# Editing a helical minibinder against a DUF3791 protein

The starting design is a 69-residue minibinder with two helices, and modelling finds no definite way for it to sit on its target, a bacterial DUF3791 domain-containing protein.

Target sequence: MKESKIETTIGLCVVALSKFLMKKYSVLEEEAYQRLMEMELYELLLDTDTRLFLEPNEFLIQCCEIECDKGKETLYRFINAE

Starting binder sequence: MNDALEEILDKILEAKNKFNKEFEKVIKKIEEDDDDDDEDFDEAAEEIFDRLFDPFQPLFNQFLEILRN

Backbone model:
């Protein structure tokens, strides 16, 4: 895939995760995005070698919830078991 | 104002959902063929992206501009 298409697809993932965080924490889009940018999942999403941007929204949301509730170490165990 | 942002977000989310549904179908076919490689997945993803997303690129750029502020 061209890099510009990958960047767009990552952006679509960010939207889905931001909407989830808005609901989970009852915050607006800007705060949800700021919280997401601080997460390990966001860094993994930007690392195109992971190909996480190709995963369904439901899987990415599950990853996001796991990191929020249980931390990044549990996230890595979950992703690696896939 | 917020209505416009919400409409943009909803369209973007729908576009990703459509992408994932089409990509899942292709993944299942590729996984049934034991000869596939990583390049096959990348080509499938790009083809689906081109069908579903290029028309939405300007809308997505509007959303990113809102987030930068």
């Amino acid at each position: 895939m061209k890099e510009s298409k990958i960047e767009t697809t990552i952006g679509l993932c960010v939207v889905a995760l931001s909407k989830f965080l808005m609901k989970k924490y009852s915050v607006l889009e800007e705060e949800a995005y700021q919280r997401l940018m601080e997460m390990e999942l966001y860094e993994l999403l930007l690392d195109t070698d992971t190909r996480l941007f190709l995963e369904p929204n439901e899987f990415l949301i599950q990853c996001c919830e796991i990191e929020c509730d249980k931390g990044k170490e549990t996230l890595y165990r979950f992703i690696n078991a896939e | 104002m917020n209505d416009a942002l919400e409409e943009i977000l909803d369209k973007i989310l729908e576009a990703k959902n459509k992408f994932n549904k089409e990509f899942e179908k292709v993944i299942k076919k590729i996984e049934e063929d034991d000869d596939d490689d990583d390049e096959d997945f990348d080509e499938a993803a790009e083809e689906i992206f081109d069908r579903l997303f290029d028309p939405f690129q300007p809308l997505f750029n509007q959303f990113l501009e809102i987030l930068r502020n």

All structures and binding effects described here are computed, and none has been measured. Each variant is made from the best design so far and compared with it. Edits always refer to the binder.

## F49S and F60S

Two phenylalanines in the second helix become serines. With the starting design unplaced, neither has known partners on the target. The predicted outcome for engagement of the target is a loss, and the edits are dropped. The variant also lacks a reliable placement, so contacts cannot explain the result, though the loss of nonpolar surface may matter.

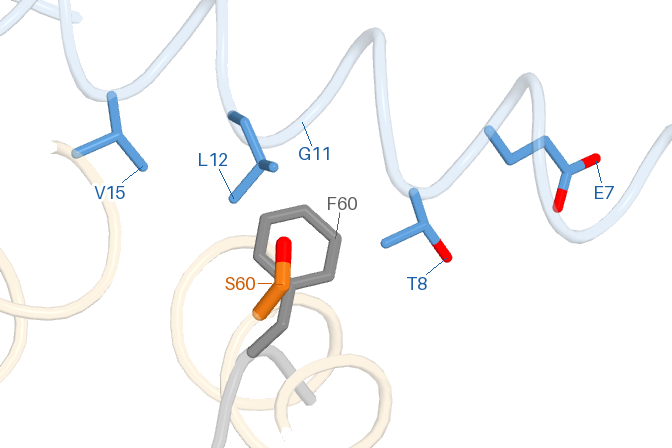
F60S near target T8, G11, L12 and V15, with the old side chain in gray, the new one in orange and target residues in blue. Throughout, dashed lines are the polar contacts of just the one model drawn; the text follows the consensus of the predictions, so the two can differ.

## L13M and L67Y

A leucine in the first helix becomes a flexible methionine, and one in the second becomes an aromatic tyrosine. Neither leucine has assignable contacts. The binder's modelled hold on the target is about the same, so the starting design stays. Its position remains unresolved, which leaves little to infer about either site.

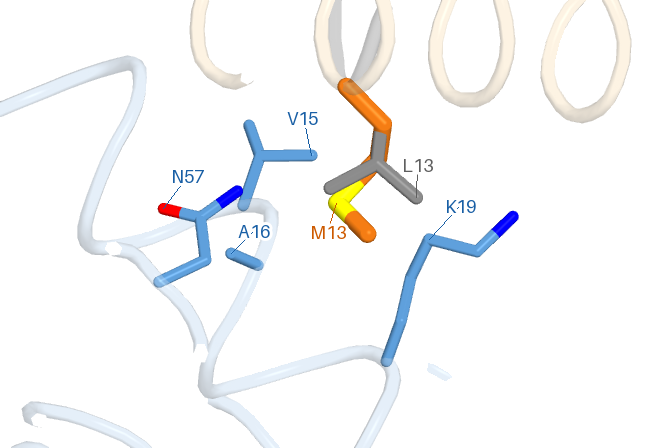
L13M beside target V15, A16, K19 and N57.

## E46D

This edit shortens an acidic side chain in the second helix, whose partners are so far unknown. In the computational screen, E46D is predicted to leave binding essentially unchanged, and it is not kept. The charge is preserved, and the binder still has no well-defined position.

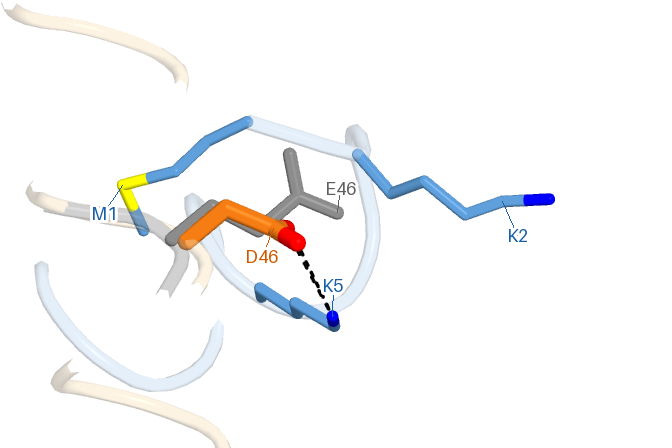
E46D with target M1, K2 and K5.

## N20F and F23M

In the first helix, a small amide becomes an aromatic ring and a nearby ring becomes methionine, again at sites with no established contacts. In terms of predicted binding, the variant is impaired, and the starting design remains the best so far. No dependable complex emerges to show which edit is responsible.

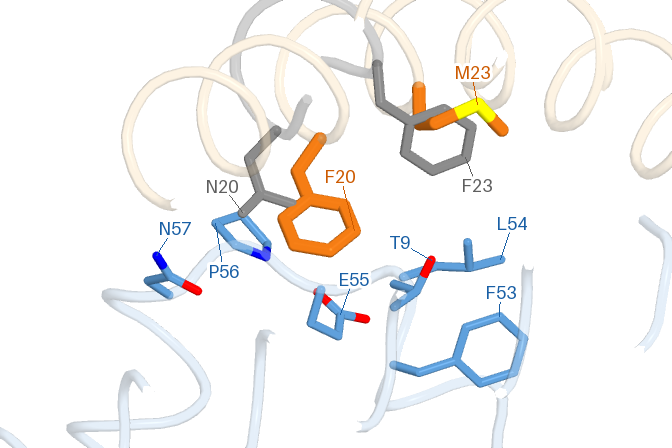
N20F and F23M near target F53, L54, E55 and P56.

## F53S

Binder F53, in the second helix and also without known partners, becomes serine. Introducing F53S is expected to raise binding to the target, and this variant becomes the best design so far.

The binder now takes up a definite position, yet its S53 makes no lasting contact with the target. The benefit may therefore come from removing the ring, which could have obstructed a close fit or favored competing arrangements.

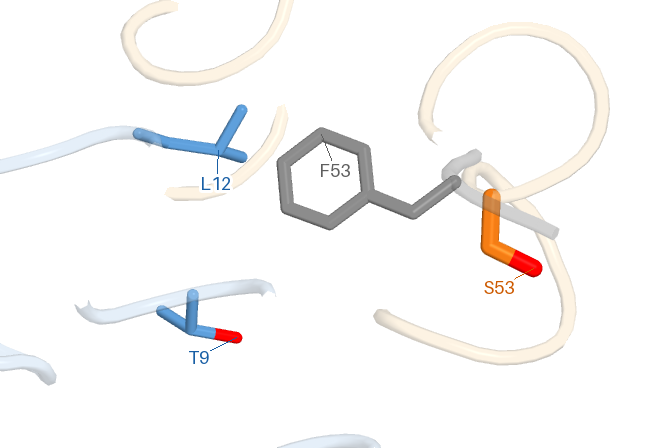
F53S with target T9 and L12.

## Q57D and F63Y

Both edits lie in the second helix. Binder Q57 has no persistent partner, while F63 rests against target V15 and E29. The computed outcome for engagement of the target is a large improvement, and both edits are carried forward with F53S.

Binder Y63 keeps the ring's packing and adds a hydrogen bond to target E29, whereas binder D57 still has no regular contact. Elsewhere, binder F60 gains packing against target L12, and binder K16 loses a hydrogen bond to target N57. Tyrosine plausibly suits a site where a nonpolar valine adjoins a carboxylate, but its contribution cannot be separated from that of Q57D.

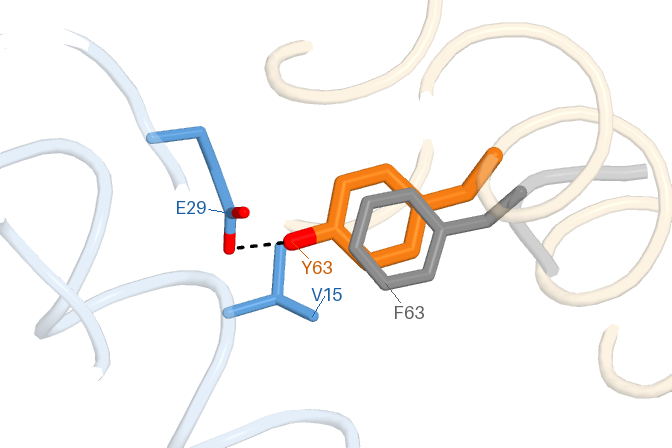
F63Y beside target V15 and E29.

## N20Q and F49L

Binder N20 hydrogen-bonds to the backbone of target L54 and E55 and lies against target P56. On the other helix, binder F49 covers target M1, K5 and T8. With N20Q and F49L, the binder's predicted hold is far looser, and the pair is discarded. The complex loses its defined arrangement. A longer amide could misalign the backbone bonds, and leucine could cover less surface, but this variant cannot distinguish the two effects.

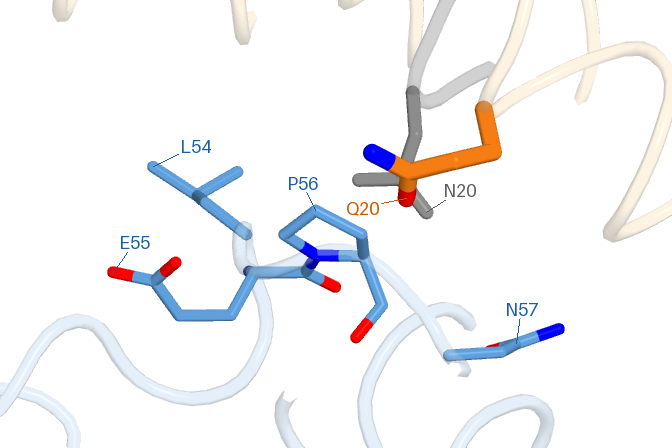
N20Q near target L54, E55, P56 and N57.

## K16N

Binder K16, in the first helix, lies along target L12, C13 and N57 and hydrogen-bonds to the backbone of target E55. Replacing it with asparagine is predicted to weaken binding greatly, so lysine stays. The variant cannot be placed with confidence. Asparagine is probably too short to supply both the packing and the backbone bond, and it also lacks the positive charge.

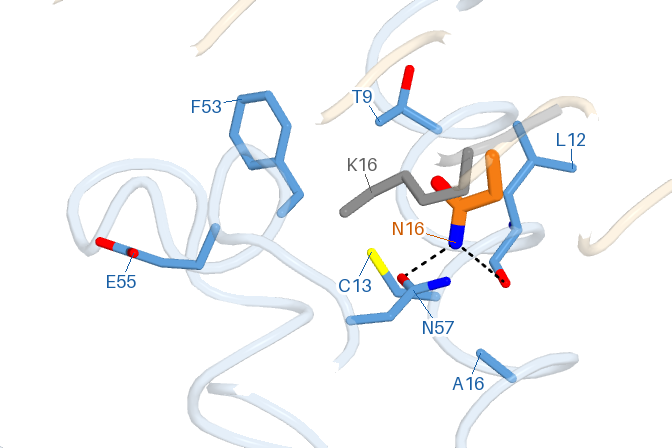
K16N among target L12, C13, E55 and N57.

## I12V and D38E

Binder I12, in the first helix, touches target L12 and V15, while binder D38, in the second, has no stable partner. The edits shorten the former and lengthen the latter. As modelled, binding is severely impaired, and neither edit is kept.

Binder V12 retains the same neighbors, and E38 forms a salt bridge with target R51. Binder L9, K16 and L67 even gain interactions with target V15, N57 and Y33, respectively. These contacts do not explain the loss, and they show that added interactions need not mean a better design.

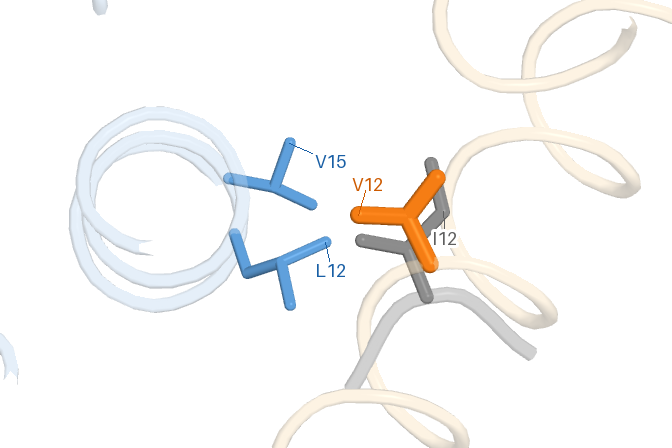
I12V beside target L12 and V15.

## F60Q

Binder F60, in the second helix, lies over target G11 and L12. Introducing glutamine is expected to lower binding sharply, and the edit is rejected. The binder no longer settles into a clear position. Glycine and leucine present a largely nonpolar patch, which probably offers an amide little compensation for the water it must shed.

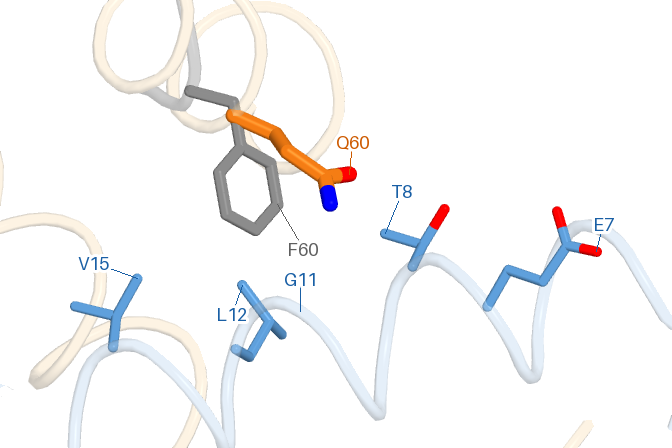
F60Q near target T8, G11, L12 and V15.

## F56I and L67V

Two nonpolar residues of the second helix become smaller. Binder F56 contacts target T8 and L12, and binder L67 contacts target E29. The predicted outcome for target engagement is a large loss, so the best design so far stands.

Binder I56 reaches only target L12, and binder V67 merely grazes target E29. Binder K16 regains its hydrogen bond to target N57, but binder L9, A45 and F60 lose their packing against target M22, L54 and L12, respectively. The smaller, beta-branched side chains may fill the interface less well, although neither edit is tested alone.

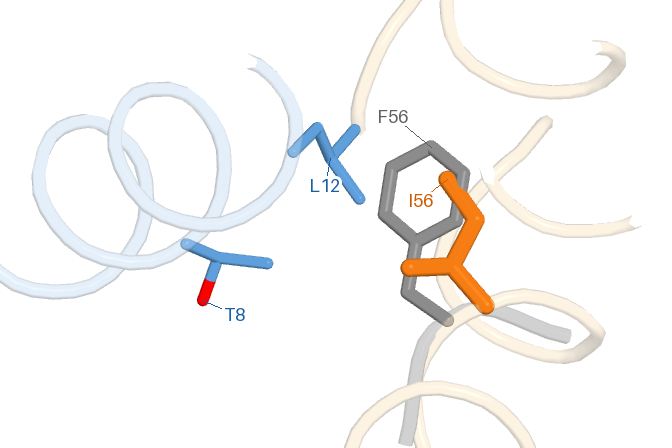
F56I with target T8 and L12.

## N20Q

Here N20Q appears by itself, lengthening the binder side chain that bonds to the backbone of target L54 and E55 and touches P56. The computed hold on the target is far looser, and asparagine is retained.

Once more the binder has no reliable placement. Backbone groups have little freedom to follow a moving partner, so one extra methylene may spoil the hydrogen-bond geometry. This edit is enough to account for the earlier loss with F49L, whose own effect remains unknown.

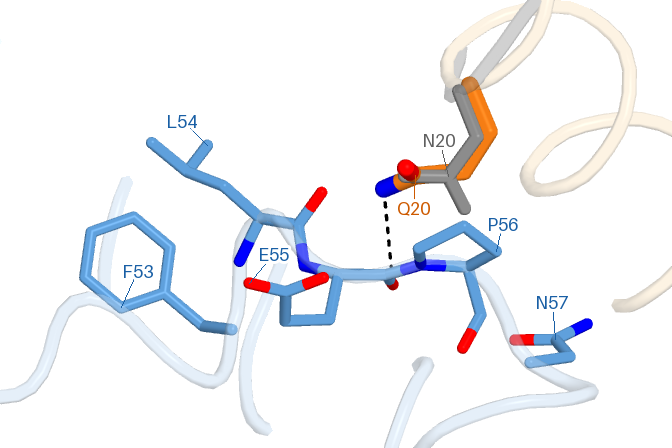
N20Q with target F53, L54, E55, P56 and N57.

## D38E and A45L

In the second helix, binder D38 has no consistent contact, while the small A45 sits against target L54. Enlarging both is predicted to weaken binding greatly, and the edits are set aside.

Binder L45 still meets target L54, and this time binder E38 finds no lasting partner. Binder K16, F41 and F49 gain interactions with target N57, R51 and I6, respectively. However, binder L9 loses target M22, and binder E46 loses its packing against target M1 and K5. The bulkier leucine may shift the binder, but D38E has now appeared in two unfavorable pairs and could also be responsible.

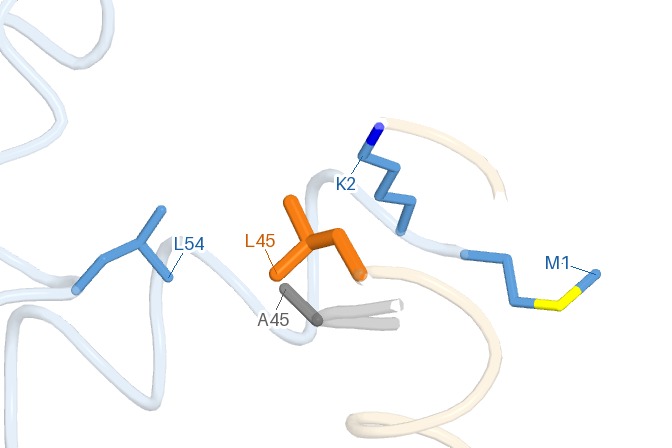
A45L near target M1, K2 and L54.

## K16R

Arginine preserves the charge of binder K16, which contacts target L12, C13 and N57 and bonds to the E55 backbone. In predicted binding, the K16R variant is severely impaired, and lysine again stays. No well-defined complex remains. Together with K16N, this suggests that charge alone is insufficient and that the site suits lysine's slender chain and compact tip.

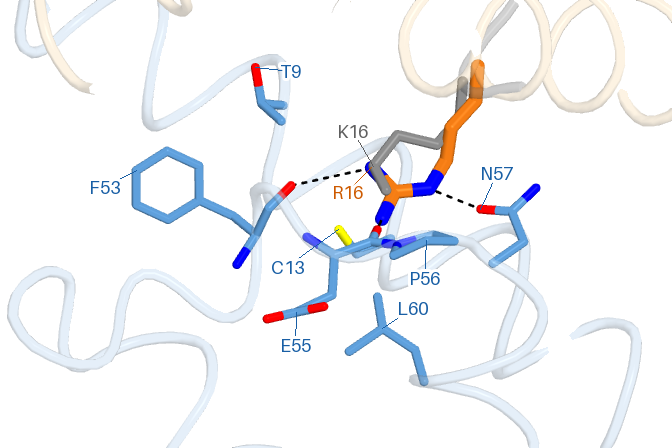
K16R among target T9, C13, E55 and N57.

## N17Q

Binder N17, in the first helix, hydrogen-bonds to target N57. Introducing the longer glutamine is expected to lower binding steeply, and the edit is not kept. The binder's position again becomes uncertain. As at binder position 20, the amide group is preserved, so its reach is the likely problem.

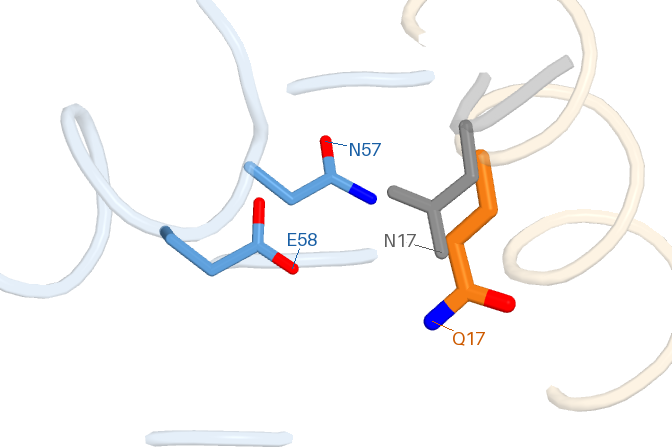
N17Q beside target N57 and E58.

## L9M and F60L

Binder L9, in the first helix, touches target K19 and M22, while binder F60, in the second, covers target G11 and L12. The predicted outcome of these edits for engagement of the target is a large improvement, and the variant becomes the best design so far.

Binder M9 keeps the old partners and extends to target V15 and S18. Binder L60 retains target L12 but gives up G11. In addition, binder L13 now meets target V15, and binder K16 meets target T9. Flexible methionine may follow the target helix more closely, while leucine preserves the nonpolar character that serine and glutamine remove at binder position 60. Neither edit can be credited alone.

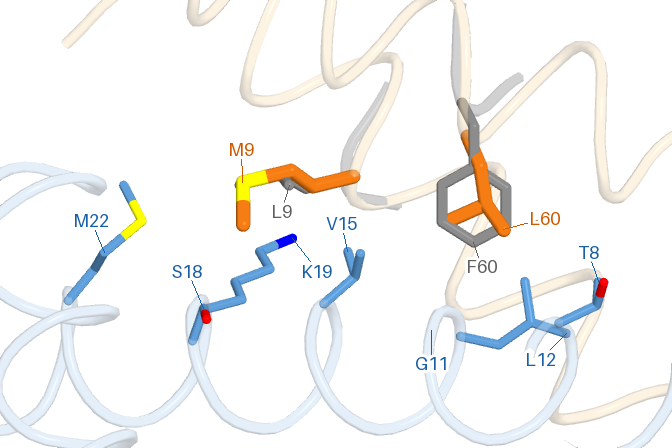
L9M and F60L with target G11, L12, V15, S18, K19 and M22.

## L9M, F53S, Q57D, F60L and F63Y together

The best design overall carries these five edits. It has a confidently modelled interface and is predicted to bind far better than the starting design.

Final binder sequence: MNDALEEIMDKILEAKNKFNKEFEKVIKKIEEDDDDDDEDFDEAAEEIFDRLSDPFDPLLNQYLEILRN

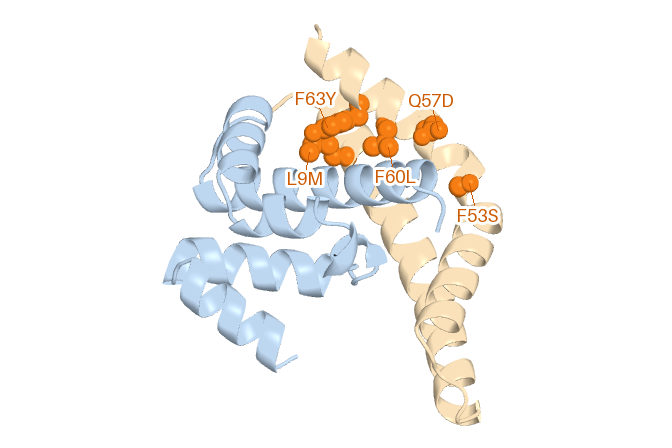
The whole final complex, with the target in pale blue, the binder in pale orange and side chains that differ from the start as orange spheres.

## What this target wants from a binder

The predictions favor nonpolar coverage of the target's helical surface from T8 to M22, especially L12 and V15. Binder M9, I12 and L13 supply it from one helix, and F49, F56 and L60 from the other. Binder Y63 extends this surface and offers a hydroxyl to target E29.

Beside it, the predictions favor closely fitted polar side chains: lysine at binder position 16 and asparagines at 17 and 20, which engage the target from L54 to N57. Binder F19, F23 and A45 gather around target L54. Salt bridges join binder D10 to target K19, binder D42 to target R51, and binder E46 and D50 to target K5, although no variant establishes their individual worth.

The clearest things to avoid, according to single edits, are phenylalanine at binder position 53, glutamine at 17, 20 or 60, and asparagine or arginine at 16. Paired edits argue more tentatively against shrinking binder residues 12, 49, 56 and 67 or enlarging 38 and 45. Overall, the modelled interface accepts some reshaping of its nonpolar side chains, but favors leaving binder K16, N17 and N20 as they are.